The target is acyl carrier protein from Streptococcus.

Target sequence: MTKDEIYARIQKILVEQKGEDFLISPDLSLNDQIAEDSVEVMEFVISLEDEFGMDISDHDIENLTTLSDIVSYIQNKNVR

Starting nanobody, numbered sequentially along the chain: QVQLVESGGGVVQPGRSLRLSCAASGFTLGDYTSGWYRQAPGKQRELVASIFRSGSGKYYADSVKGRFTISRDNSKNTMYLQMNSLKPEDTAVYYCAKLTQIGPGKYELVWGQGTQVTVSS

Predicted complex (target, then binder):
């Protein structure tokens, strides 16, 4: 998958979770702007796992700071 | 002063095309993630298309994929929405917006005034 395709799917997820006005940008932070607490982080991560057909370990989540980090992670893990 | 001014709206028949423009002043549009939204009567405002500040990332709502194209001309400080194969369902006020940081970790959209697009026979 290209990064553009991954961003587009995430934009749809976040519109559903955060509202129709939510606009992604690569520099959005996971813990401040995408999610407000650990429950929302887990909900978003579960949505990513379901959308992209992968498991994201707790260790890997700790290293994902921005949306661009998340997209790169998904792209690399989705590559065979 | 920071301004976004939409133009190019109008009344057209189904199947026709329109090109919307969003002229920015008081700031450099290419420094911000920006997009087009629309609000039809009685509906919530929805994101139609967006473009990252780098120009490399673009998003389209499912309802407009393959028909609408977002672009930006940094030399004119203007964003565009090319709308092809227009349908009555595309009837709405169209707004351009930019993503603005208002504090550490806080972002807000800054909106234009809107331009009406009406698609009817």
């Amino acid at each position: 998958m290209t990064k553009d395709e991954i961003y587009a799917r995430i934009q749809k997820i976040l519109v559903e979770q955060k509202g129709e006005d939510f606009l992604i940008s690569p520099d959005l932070s996971l813990n401040d702007q995408i999610a407000e607490d650990s429950v929302e982080v887990m909900e978003f991560v579960i949505s990513l796992e379901d959308e992209f057909g992968m498991d994201i370990s707790d260790h890997d989540i700790e290293n994902l700071t921005t949306l661009s980090d998340i997209v790169s992670y998904i792209q690399n893990k989705n590559v065979r | 002063q920071v301004q976004l001014v939409e133009s190019g709206g109008g009344v057209v028949q189904p199947g026709r095309s329109l090109r919307l423009s969003c002229a920015a002043s008081g700031f450099t549009l290419g420094d911000y993630t920006s997009g087009w939204y629309r609000q039809a009567p009685g509906k919530q405002r929805e994101l139609v298309a967006s473009i990252f500040r780098s120009g490399s990332g673009k998003y389209y709502a499912d309802s407009v994929k393959g028909r609408f194209t977002i672009s930006r001309d940094n030399s004119k400080n203007t964003m565009y929405l090319q709308m092809n194969s227009l349908k009555p369902e595309d009837t709405a006020v169209y707004y351009c917006a930019k993503l603005t940081q208002i504090g550490p970790g806080k972002y807000e959209l800054v909106w234009g005034q809107g331009t009406q697009v009406t698609v009817s026979s």

Every structure and binding effect described here is a computed prediction, not a measurement.

The first candidate carries F52Y in the binder's CDR2, and the result is a predicted loss. F52 rests against the target's Y7, I24 and P26, and with tyrosine there the binder has no reliable placement. The only addition is a hydroxyl, which suggests that this largely nonpolar patch has little room or no partner for it.

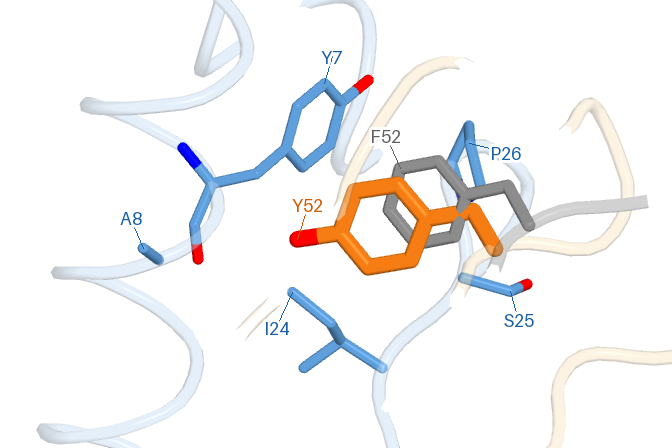
F52Y beside target Y7, I24 and P26, with the old side chain gray, the new one orange and target residues blue. Dashes in these pictures mark polar contacts in a single prediction; the text goes by what most predictions agree on, which may be fewer bonds.

L99Y, in CDR3, also gives a predicted loss against the incumbent, still the starting design. The leucine only grazes target L23 and S25, and the tyrosine version does not settle into a clear complex. A light contact need not mean spare room for a rigid ring.

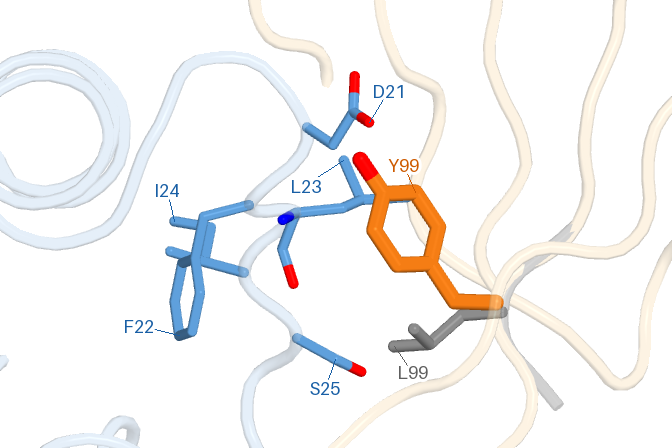
L99Y near target L23 and S25, overlaid on the incumbent's pose.

Trimming CDR1 with T33S brings a predicted loss. T33 lies against target L23 and S25 and hydrogen-bonds to S25. Serine keeps the hydroxyl, yet the binding geometry becomes uncertain, so threonine's methyl may help fill the site or aim the bond.

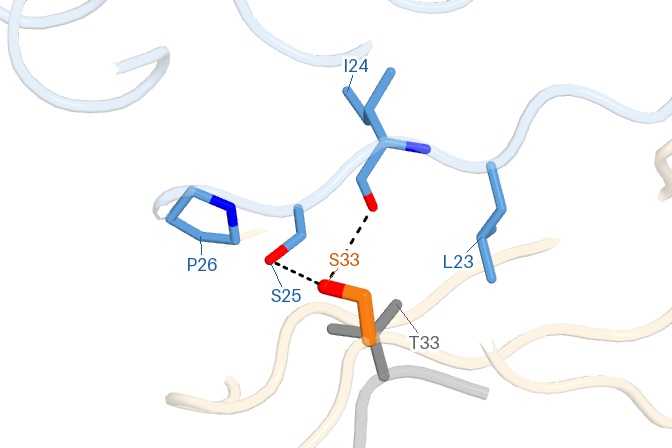
T33S beside target L23 and S25.

The next candidate combines F52N, K106Q, Y107E and L109T, for a predicted loss. Besides the F52 patch, the changes affect Y107's packing against target L28 and Q33, L109's against target D21 and L23, and K106's faint touch on Q33. No dependable complex emerges. Making three packing residues more polar plausibly costs buried nonpolar surface, though no single change can be blamed.

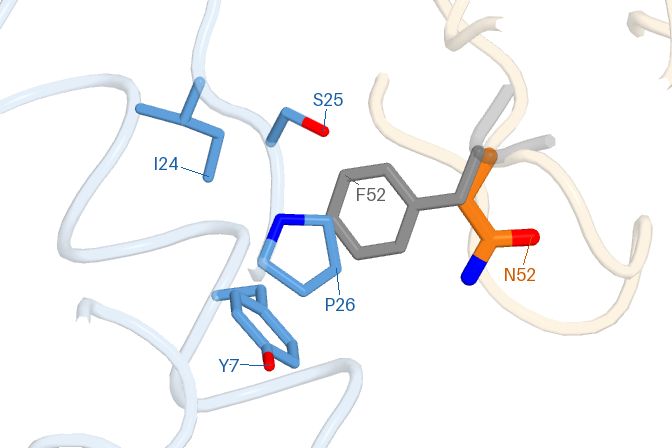
F52N near target Y7, I24 and P26, overlaid on the incumbent's pose.

Together, S50T, Y59R, L99V and L109F produce a predicted loss. In the incumbent, Y59 leans on A8 and Q11 in a target helix, while the other three positions all reach target L23. The candidate cannot be placed with confidence. Reshaping three neighbours of one leucine could spoil the fit, as could bringing arginine near the target's positive K12.

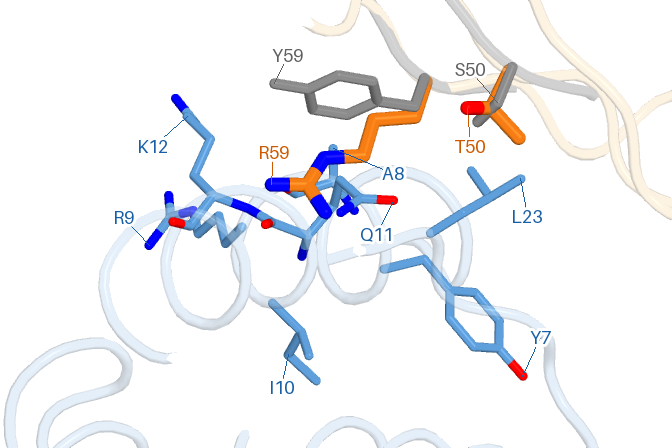
Y59R and S50T near target A8, Q11, K12 and L23, overlaid on the incumbent's pose.

A candidate with T33L, F52Y, S56D and L109V comes out as a predicted loss. Leucine cannot make T33's hydrogen bond to target S25, aspartate puts a negative charge where S56 brushes target D4, and valine has less reach toward target D21 and L23. With the complex unresolved these are only possibilities, and F52Y is already unfavorable alone.

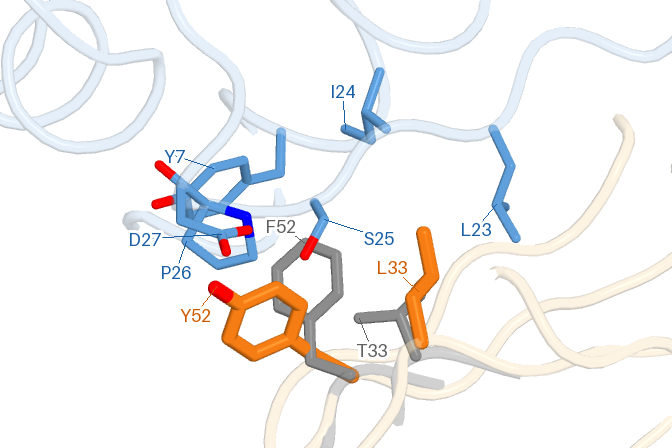
F52Y and T33L near target Y7, L23, S25 and P26, overlaid on the incumbent's pose.

S50R, in CDR2, is a predicted loss. The small serine just reaches target L23, and arginine leaves the binder without a clear position. A long, charged side chain is probably hard to house beside that leucine.

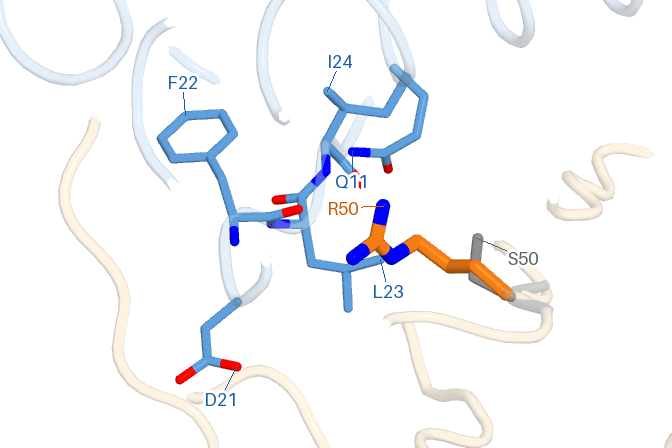
S50R near target Q11 and L23, overlaid on the incumbent's pose.

Y107P, in CDR3, delivers a large predicted gain. Proline keeps the tyrosine's packing against target L28 and Q33 and adds target F22, while the backbone of binder G103 gains a hydrogen bond to Q33. Proline's compact ring restricts the backbone, so it may hold the loop in a shape that sits closer to the target. This candidate becomes the incumbent.

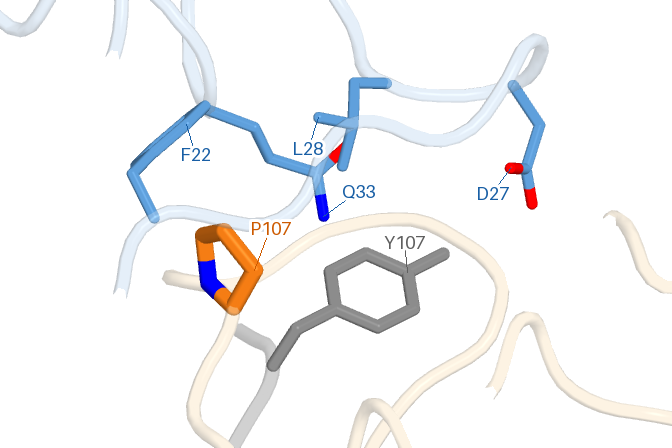
Y107P beside target F22, L28 and Q33.

On that background, I102T causes a large predicted loss. The CDR3 isoleucine only skims target D27, yet with threonine the model finds no convincing arrangement. The contacts do not explain an effect this big.

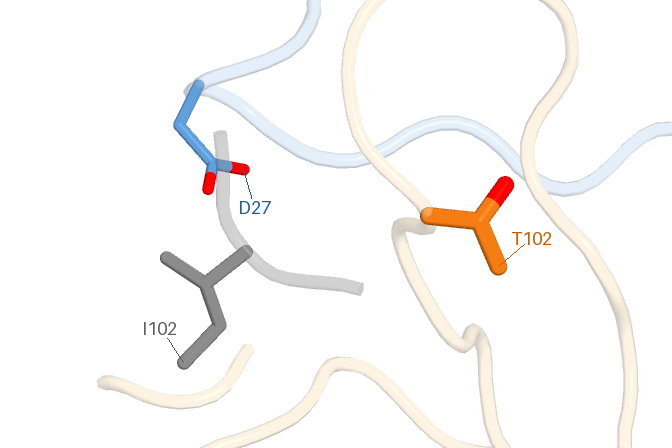
I102T near target D27, overlaid on the incumbent's pose.

Combining S34M, R53S, Q101L and I102T yields a predicted gain. Where Q101 has no lasting contact, L101 packs against target D27 and L28. Serine at 53 gives up arginine's salt bridge to D27, T102 loses its predecessor's light touch there, and position 34 still only grazes target L23. The new packing may outweigh the lost charge pair, but the credit cannot be divided. All four changes carry forward, including I102T, whose cost evidently depends on its company.

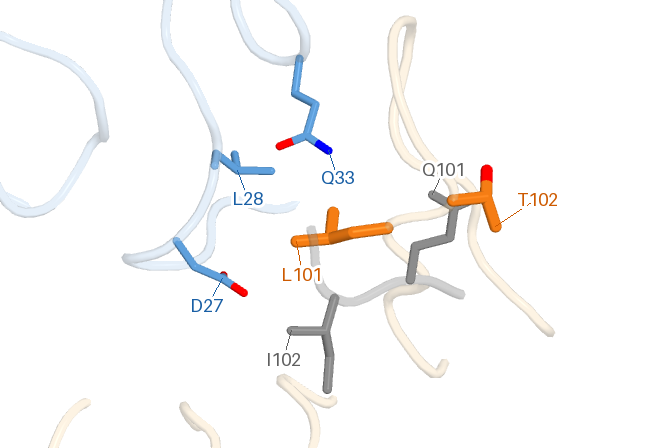
Q101L and I102T near target D27, L28 and Q33.

Pairing S50Q with L99Y leads to a large predicted loss. In this incumbent L99 packs against target L23, with S50 at that leucine's edge. Both replacements are bulkier and the complex becomes ill defined, consistent with crowding around L23.

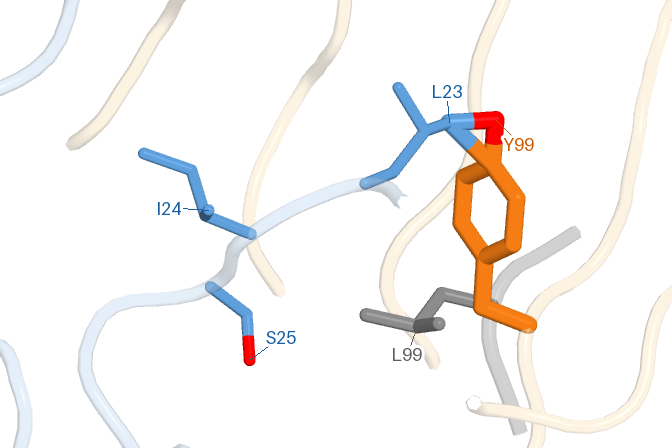
L99Y beside target L23, I24 and S25.

With L109S alone, the predicted loss is large. L109 covers target D21 and L23, and the serine version has no stable placement in the model. A short polar side chain likely cannot replace leucine's nonpolar surface.

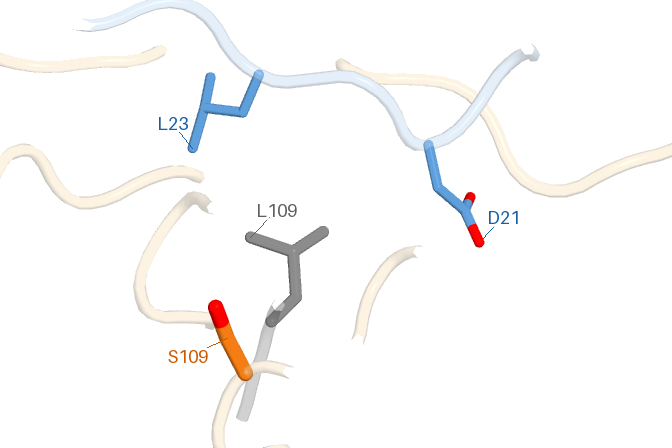
L109S near target D21 and L23, overlaid on the incumbent's pose.

G105N leaves predicted binding essentially unchanged. Glycine and asparagine both brush target D32 and Q33, although binder L101 stops packing against target D27. This CDR3 position seems to have room for a side chain without profiting from this one, and the incumbent keeps its glycine.

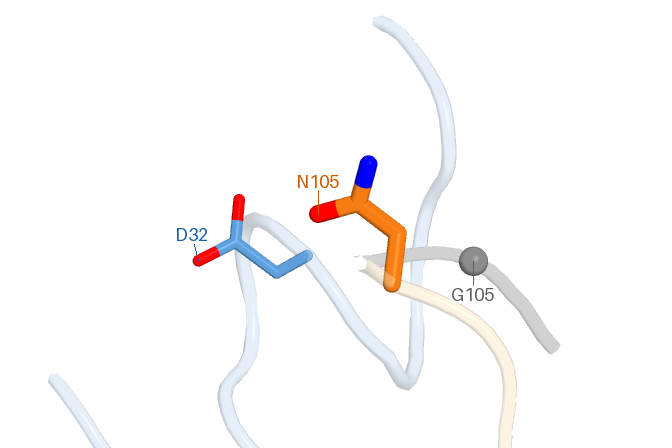
G105N near target D32.

T33Y results in a large predicted loss. It replaces the threonine that fits against target L23 and S25, and the binder's placement becomes unclear. Tyrosine carries its hydroxyl much farther out, probably too far for the bond to S25. Since the smaller serine also loses, the site appears selective for shape as well as chemistry.

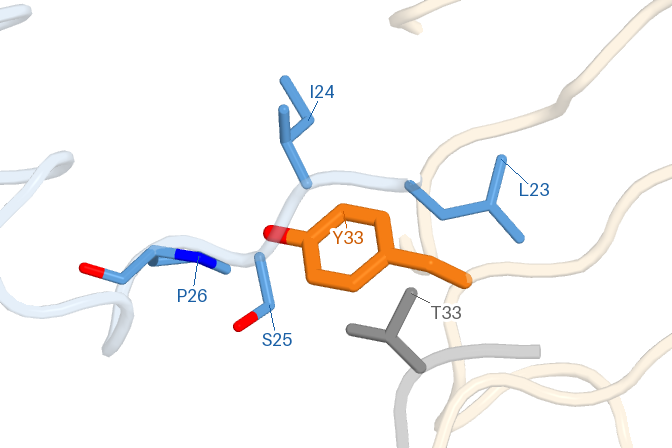
T33Y beside target L23 and S25.

For S50V with L99F, the outcome is a large predicted loss. S50 and L99 both border target L23, and although their replacements are nonpolar, no trustworthy complex forms. Greasiness alone seems insufficient here, though the two effects cannot be separated.

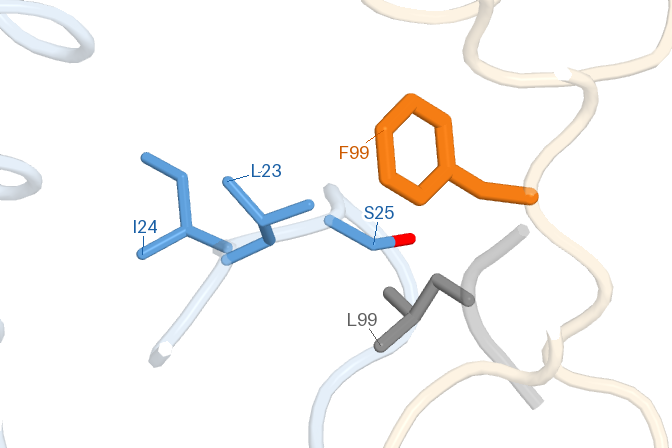
L99F beside target L23, I24 and S25.

Two CDR2 changes, F52W and Y59D, add up to a large predicted loss. Tryptophan enlarges the ring that fits target Y7, I24 and P26, while aspartate removes the ring lying on target A8 and Q11. Either could account for the uncertain binding geometry that follows.

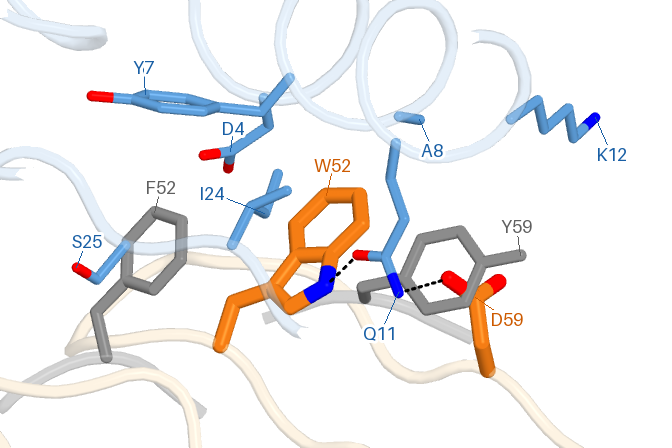
F52W and Y59D near target Y7, A8, Q11 and I24.

K58T and P104D together give a predicted gain. Neither new residue does much directly: position 58 still skims target D4, and D104 drops proline's faint contact with target D32. Nearby, however, binder G105 makes a backbone hydrogen bond to target Q33, and binder K106 bonds to the backbone of D32 and forms a salt bridge with target E36. In exchange, the binder loses G103's bond to Q33 and L101's packing against target D27 and L28. Removing a proline may let CDR3 rearrange, but neither change is tested alone. Both join the incumbent.

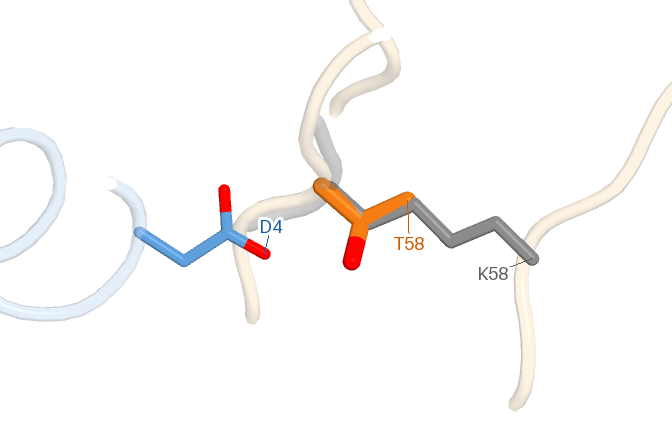
K58T near target D4.

Combining F52Y with Y59V brings a large predicted loss. F52 now contacts target Y7, I24, S25 and P26, whereas tyrosine keeps only Y7 and P26. V59 retains target A8 but trades Q11 for Y7, and the binder's framework Y37 no longer packs against target D21. The pair seems to loosen the fit along the target's loop, and neither change is kept.

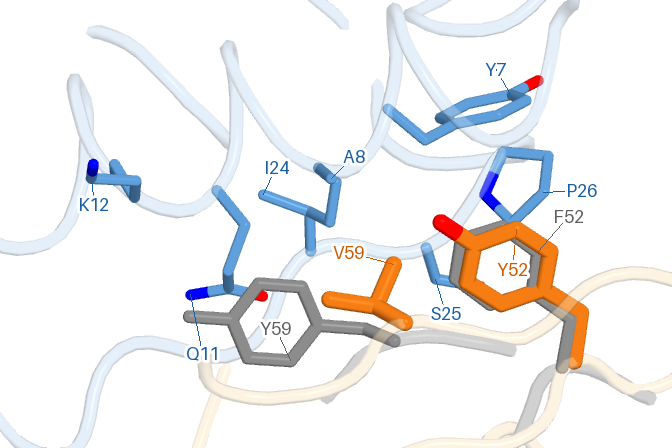
F52Y and Y59V near target Y7, A8, Q11, I24, S25 and P26.

The best design overall carries S34M, R53S, K58T, Q101L, I102T, P104D and Y107P. It shows a large predicted gain over the start, with a confidently modelled interface.

Final sequence: QVQLVESGGGVVQPGRSLRLSCAASGFTLGDYTMGWYRQAPGKQRELVASIFSSGSGTYYADSVKGRFTISRDNSKNTMYLQMNSLKPEDTAVYYCAKLTLTGDGKPELVWGQGTQVTVSS

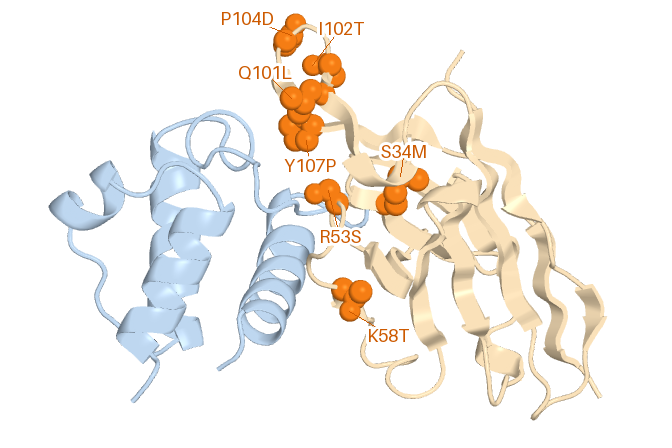
The final complex, with the target pale blue, the binder pale orange and side chains that differ from the start as orange spheres.

The predictions favor a close fit around the target's loop from D21 to P26. On the binder, that means threonine at 33 to bond with target S25, phenylalanine at 52, and leucines at 99 and 109 with a small serine at 50 around target L23. Y59 covers the target helix, though its replacements are only tested alongside other changes. The binder's framework contributes too, without being varied: Y37, R45 and W111 surround target D21, L47 meets target Q11 and L23, and D62 pairs with target K12.

The clearest room for predicted improvement lies in CDR3, with proline at 107 against target F22 and Q33, and a loop shape that lets binder G105 and K106 reach target D32, Q33 and E36. The predictions disfavor extra bulk at binder positions 33, 50 and 99, even one added hydroxyl at 52, and shrinking 33 or 109 to serine.